Side-chain replacements in a minibinder against a Motilibacter acyl-CoA thioester hydrolase

Target, acyl-CoA thioester hydrolase (possibly a single domain): MRWGDMDAYQHVNNVAYLGYLEEARIDLLFRLGAERGLAALRDGLVVARHEIDYLAPLVWHPRGIDVEVWVEKVGGSSFTVGYRVHDDGRTYARARSTLVSYDLAADRQRRLTADERAFFTSFTLDA

Starting binder, 71 residues: QLPPYALIWVVRIDLETGEATPNAVIVPRKAKPDNLRAFWRVEPDPEDPSREVQALYLEIDGKEELVLIIR

The binder's first strand pairs with the target strand at I65, V67 and V69, setting side chains against the target's helical residues Y20, A24, D27, L28, L32 and F123. Its third strand runs past target R84, H86 and D88, and a loop meets the target's tail, T124 to A127.

No binder here has been made or tested, and both structures and binding effects are computed. Each step modifies the parent, the best design so far. Position numbers refer to the binder.

1. The replacements are W to Y at position 9, A to L at 20 and K to S at 30. W9 lies against target D27, L28, L32, V69 and F123, while A20 and K30 graze target E23 and D126. Compared with the parent, the set is predicted to enhance affinity, and it is carried forward. Y9 keeps those neighbours and adds hydrogen bonds to target D27 and R31, while L20 rests against E23. Either change may help, but neither is isolated.

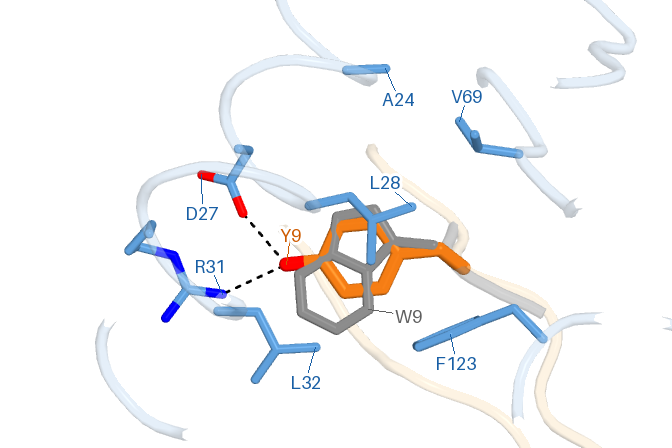
W to Y at position 9 near target D27, L28, R31 and F123, with the old side chain gray, the new one orange and target residues blue. Throughout, dashed lines are the polar contacts of just the one model drawn; the discussion ignores those that don't recur across predictions.

2. This step changes L to G at position 7, Y to L at 9, V to F at 10 and L to I at 15. On the target, L7 and Y9 share F123, V10 skims E68, and L15 touches Y20, W60, G64 and I65. For this variant, predicted binding strength shrinks sharply. F10 meets target E68, but G7 and L9 lose F123, and I15 retains only I65. Reduced hydrophobic cover at both ends of the strand is a likely cause.

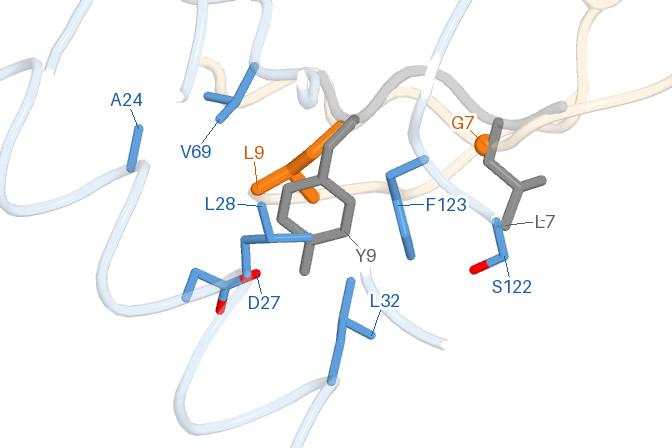
Y to L at position 9 and L to G at 7, near target D27, L28, V69 and F123.

3. The binder is modified through A to T at position 6, I to M at 8, Y to K at 9 and V to R at 10. I8 touches target E68 and W70, Y9 sits among L28, L32 and F123, and the other two make only glancing contact. Computed affinity falls steeply. No reliable bound arrangement emerges, so new contacts cannot be assigned. Placing a charged lysine in a largely hydrophobic pocket is one plausible cost.

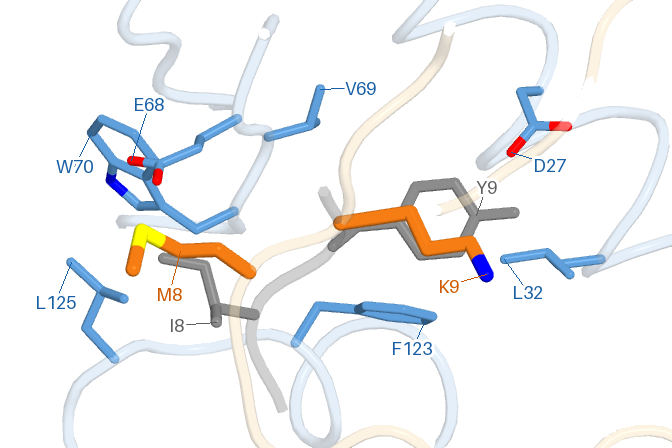
Y to K at position 9 and I to M at 8, with target L32, E68, W70 and F123.

4. The replacements are Y to W at position 9, L to T at 20, S to K at 30 and W to Y at 40. The old residues touch target D27, E23, D126 (lightly) and D66, respectively. Engineered into the parent, they roughly preserve predicted binding and are not kept. W9 fills the pocket without the hydroxyl's hydrogen bonds, and Y40 retains target D66. Either aromatic residue therefore seems acceptable at position 9.

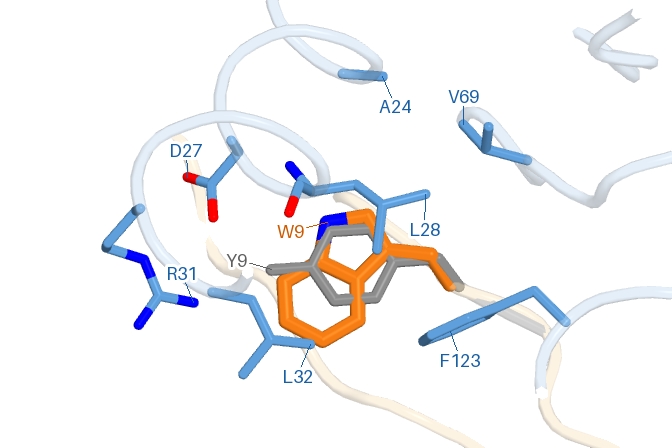
Y to W at position 9, with target D27, L28, R31 and F123.

5. This step changes I to R at position 8, V to A at 11 and L to A at 20. I8 rests on target E68 and W70, V11 on A24, and L20 on E23. The combination is predicted to reduce affinity greatly. R8 forms a salt bridge with target E68, but the binder shifts, and Y9 loses its bond to target R31 and its packing against V69. The smaller side chains may seat the binder less well against the helix.

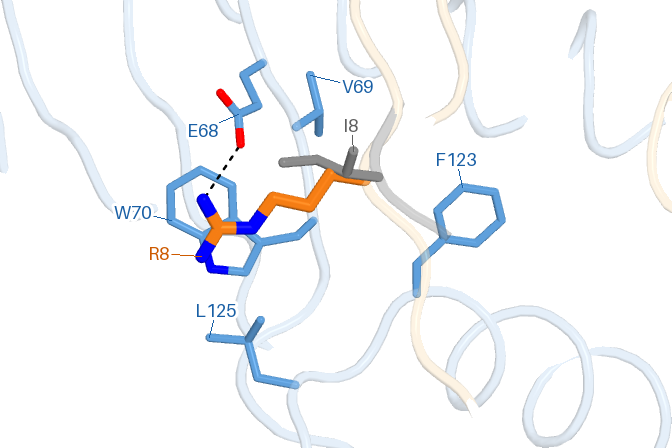
I to R at position 8, with target E68, W70 and L125.

6. In the third strand, the replacements are L to K at position 36, R to I at 37 and A to P at 38. The original segment hydrogen-bonds to target E68, R84, H86, D87 and D88. For this variant, modelled binding strength shrinks severely. K36 and I37 find no lasting partner, and P38 lies against target L55 instead. The strand appears displaced, perhaps because isoleucine lacks arginine's polar reach and proline lacks a backbone NH.

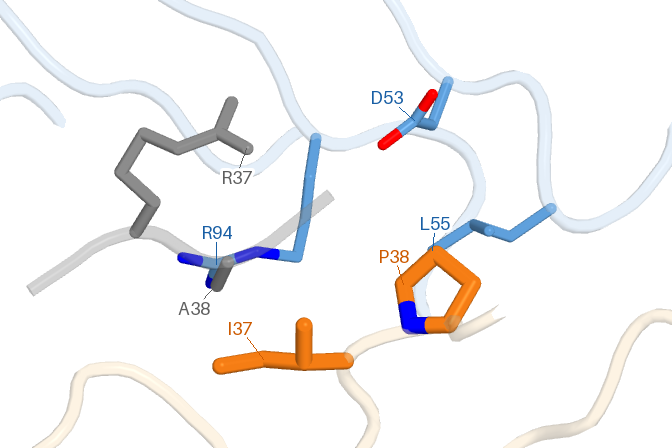
R to I at position 37 and A to P at 38, with the old binder laid onto the new pose near target D53, L55 and R94.

7. The binder is modified through I to A at position 8, V to L at 11, L to S at 15 and A to K at 38. These residues touch target W70, A24, W60 and E68, respectively, among others. Expected affinity falls far below the parent's. The binder has no dependable placement, so contacts offer no explanation. Losing hydrophobic bulk at positions 8 and 15, or crowding position 11, could contribute.

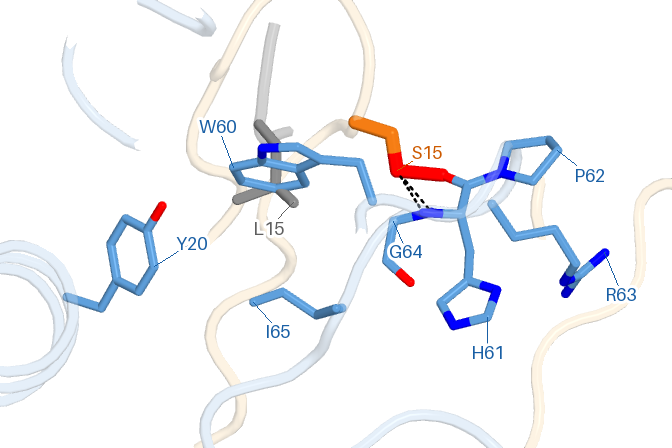
L to S at position 15, with target Y20, W60 and I65.

8. The sole replacement is V to Q at position 10, where valine only brushes target D66, V67 and E68. Introduced into the parent, it leaves predicted binding about the same and is not retained. Q10 hydrogen-bonds to target D66, while binder W40 loses its packing there. The new bond may do little more than replace bonds to water.

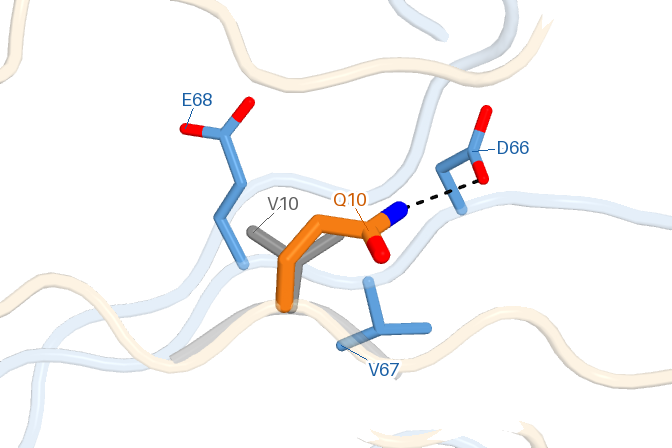
V to Q at position 10, with target D66, V67 and E68.

9. This step changes V to P at position 42, which leans on target R63. The replacement is predicted to preserve affinity, and the parent stays. P42 keeps the same contact, suggesting that this part of the third strand tolerates a constrained backbone.

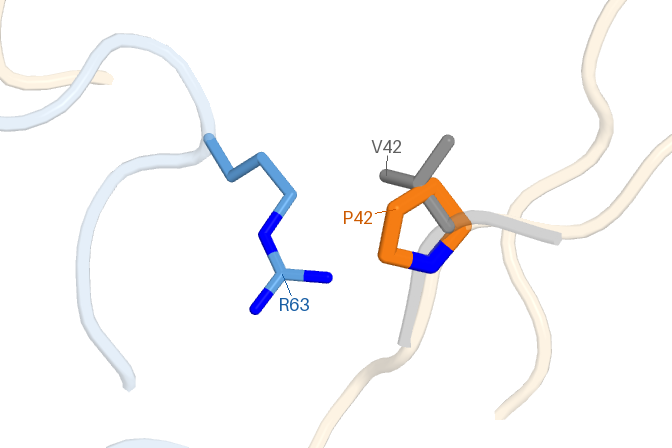
V to P at position 42, beside target R63.

10. The replacements are L to S at position 7, Y to I at 9 and V to Y at 10. L7 touches target F123, Y9 bonds to D27 and R31, and V10 skims the target strand. For this variant, computed binding strength shrinks greatly. Y10 gains hydrogen bonds to target E68 and H86, but I9 reaches neither D27 nor R31. The added bonds apparently cannot offset smaller side chains at positions 7 and 9.

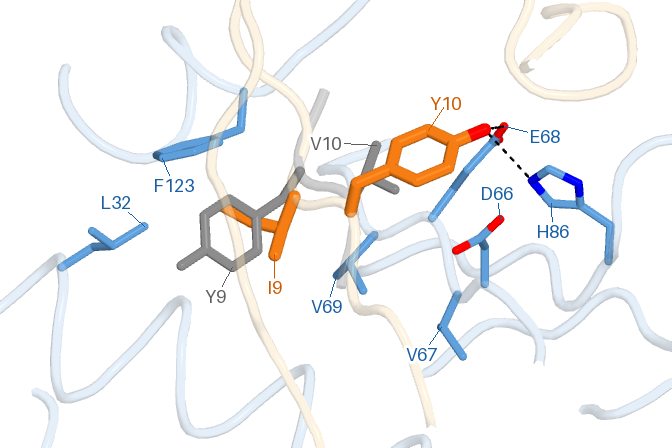
Y to I at position 9 and V to Y at 10, with target L32, E68, H86 and F123.

11. The binder is modified through F to N at position 39, whose ring lies against target D88, and its predicted affinity falls. N39 makes only faint contact, and binder R37 and W40 lose hydrogen bonds to target D88 and D66, respectively. The ring probably helps hold its neighbours in place.

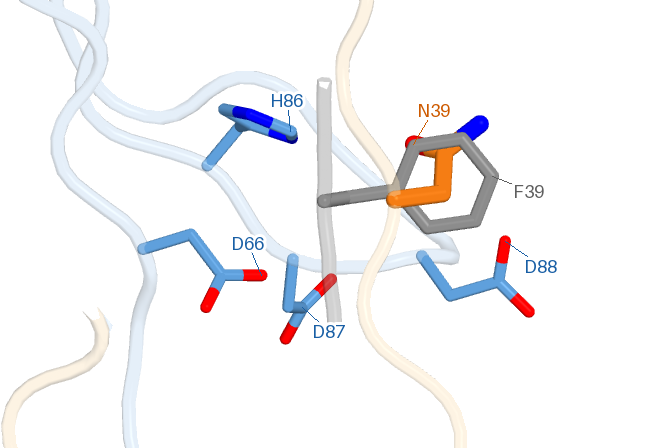
F to N at position 39, with target D66, H86, D87 and D88.

12. This step changes A to S at position 6, P to E at 33 and A to P at 38. A6 grazes the target's tail, P33 touches target W70, R84 and L125, and A38 bonds to E68 and H86. Built into the parent, the set approximately preserves modelled binding and is not adopted. S6 bonds to the backbone of target T124, while E33 and P38 disengage. Gains along the first strand may compensate, and proline at 38 alone seems insufficient to explain step 6.

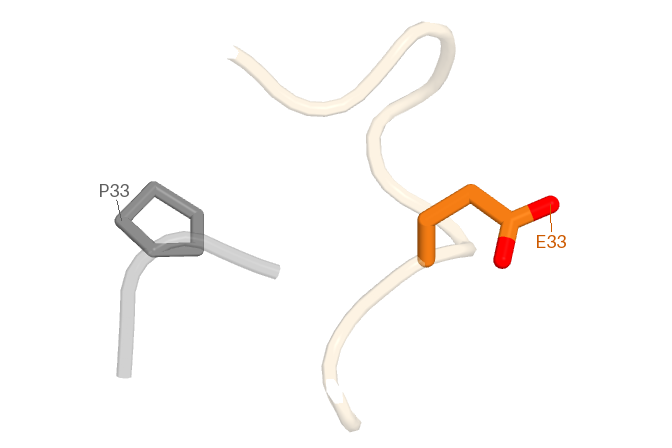
P to E at position 33, with the old binder laid onto the new pose and no target residue near enough to draw.

13. The replacements are A to Q at position 6, V to W at 11 and L to H at 20. A6 skims the target's tail, V11 faces target A24, and L20 touches E23. Together they are predicted to reduce affinity sharply. Q6 bonds to target L125 and W11 spreads over E23, A24, D27 and V67, but H20 disengages and binder L15 loses target Y20. Tryptophan may be too bulky here, making contacts at its neighbours' expense.

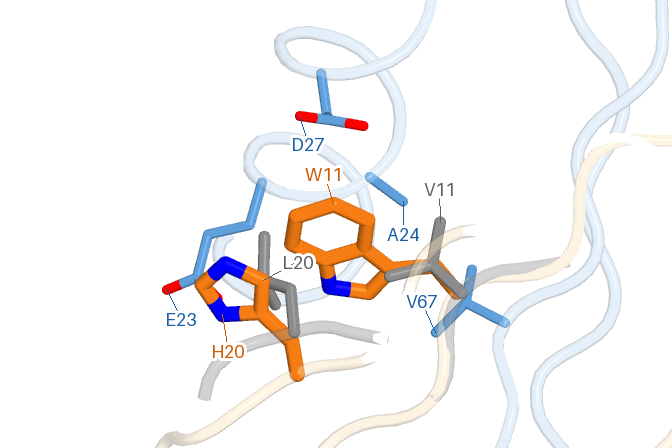
V to W at position 11 and L to H at 20, with target E23, A24, D27 and V67.

14. This step changes P to I at position 33, which rests against target W70 and L125 and bonds through its backbone to R84. For this variant, predicted binding strength grows, and it becomes the parent. I33 has the same partners, so the contacts do not explain the gain. A better hydrophobic fit or a less constrained loop is possible.

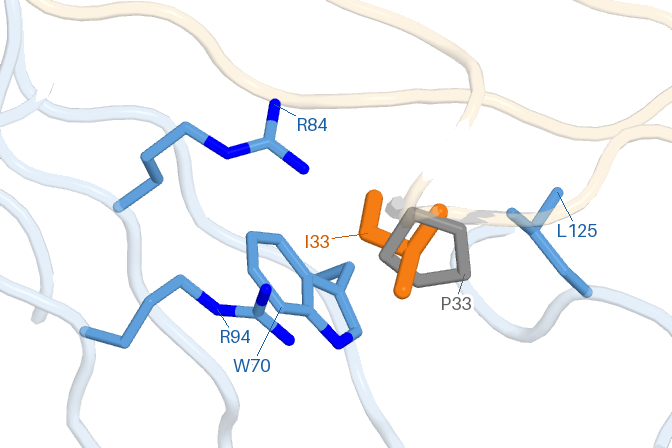
P to I at position 33, with target W70, R84, R94 and L125.

15. The binder is modified through L to F at position 36, W to F at 40, V to T at 42 and Q to L at 54. The backbones of L36 and W40 bond to target R84 and D66, V42 grazes R63, and Q54 has no stable partner. Computed affinity rises, and all four replacements are carried forward. Both backbone bonds persist and F36 reaches target L125, while T42 and L54 make no lasting contact. The added hydrophobic contact may contribute, though its effect is not isolated.

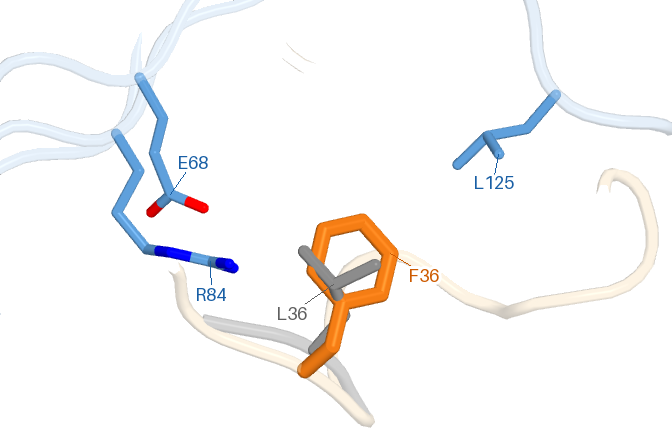
L to F at position 36, with target E68, R84 and L125.

16. The replacement is R to Y at position 29. R29 hydrogen-bonds to the target backbone at T121, T124 and D126 and lies along L125. Engineered into the parent, tyrosine loosens predicted binding. Y29 keeps none of these contacts, although binder I33 picks up the bond to target D126. Arginine's long reach and hydrogen-bond donors probably suit the carbonyls at this helix end.

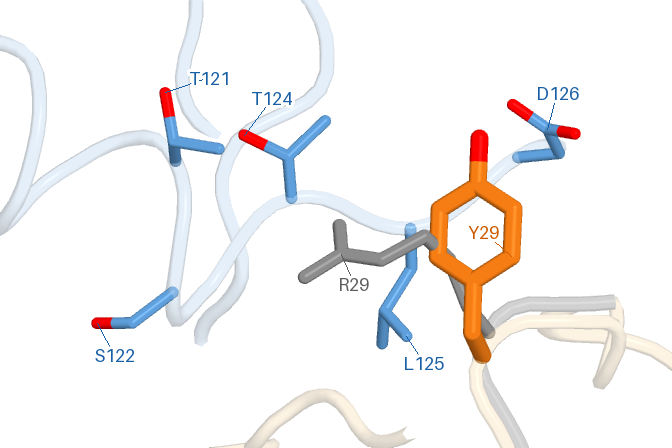
R to Y at position 29, with target T121, T124, L125 and D126.

17. This step changes L to N at position 2, A to N at 6, R to E at 29 and E to D at 52. L2 touches target T121, A6 skims the tail that R29 holds, and E52 has no regular partner. The set is predicted to reduce affinity. N6 meets target L125, but N2 and E29 disengage. As in step 16, losing arginine is a likely cost, and glutamate may also be repelled by target D126.

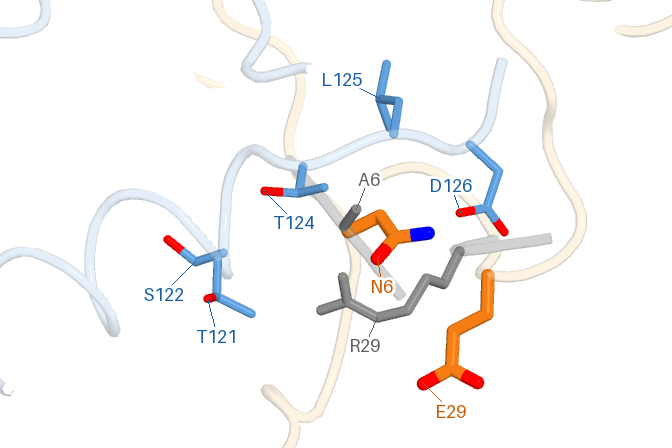
R to E at position 29 and A to N at 6, with target T121, L125 and D126.

18. The replacement is V to T at position 11, which touches target A24 and pairs with V67. For this variant, predicted binding strength persists, and the parent is retained. T11 keeps the backbone pairing but loses the contact with target A24. Its valine-like size may explain why it is tolerated, unlike the combinations carrying alanine, leucine or tryptophan here.

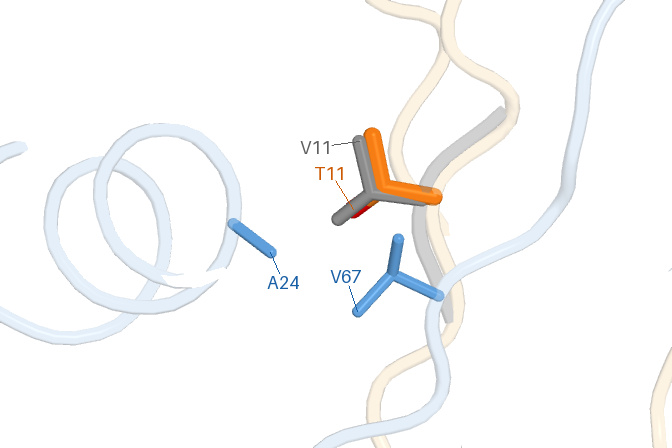
V to T at position 11, with target A24 and V67.

19. The binder is modified through D to S at position 14, which brushes target P62 and G64, and its expected affinity holds steady. S14 only skims the same target loop, so this position probably contributes little. The replacement is not kept.

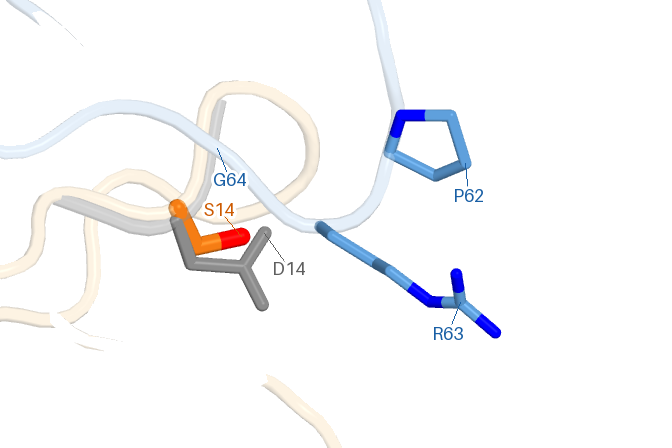
D to S at position 14, with target P62, R63 and G64.

The best design combines steps 1, 14 and 15, carrying Y9, L20, S30, I33, F36, F40, T42 and L54. Its interface is modelled with confidence, and it is predicted to bind far better than the starting binder.

Final sequence: QLPPYALIYVVRIDLETGELTPNAVIVPRSAKIDNFRAFFRTEPDPEDPSREVLALYLEIDGKEELVLIIR

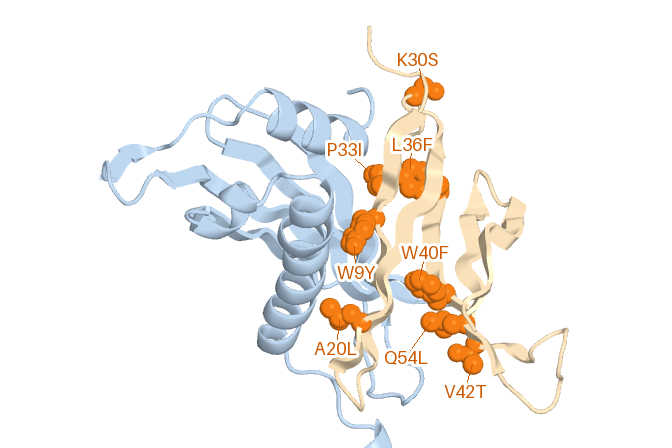
The final complex, with the target pale blue, the binder pale orange and side chains that differ from the start as orange spheres.

The predictions favor a binder strand paired with target I65 to V69, with an aromatic residue, tyrosine or tryptophan, at position 9 among target L28, L32 and F123. They favor a valine-sized residue at 11 and hydrophobic side chains at 7, 8 and 15, although most of that evidence comes from combined replacements. Near the target's tail, they prefer arginine at 29 for backbone hydrogen bonds and isoleucine at 33 against target W70. In the third strand, they favor phenylalanine at 39, and less certainly phenylalanine at 36 and arginine at 37. Positions 10, 14 and 42 accept some variation, and 40 accepts different aromatic rings.

The predictions argue against aliphatic or charged residues at 9, marked size changes at 11, and removal of the arginine at 29 or the ring at 39. An extra hydrogen bond or salt bridge does not rescue predicted affinity in variants that also disturb the hydrophobic fit of the first strand.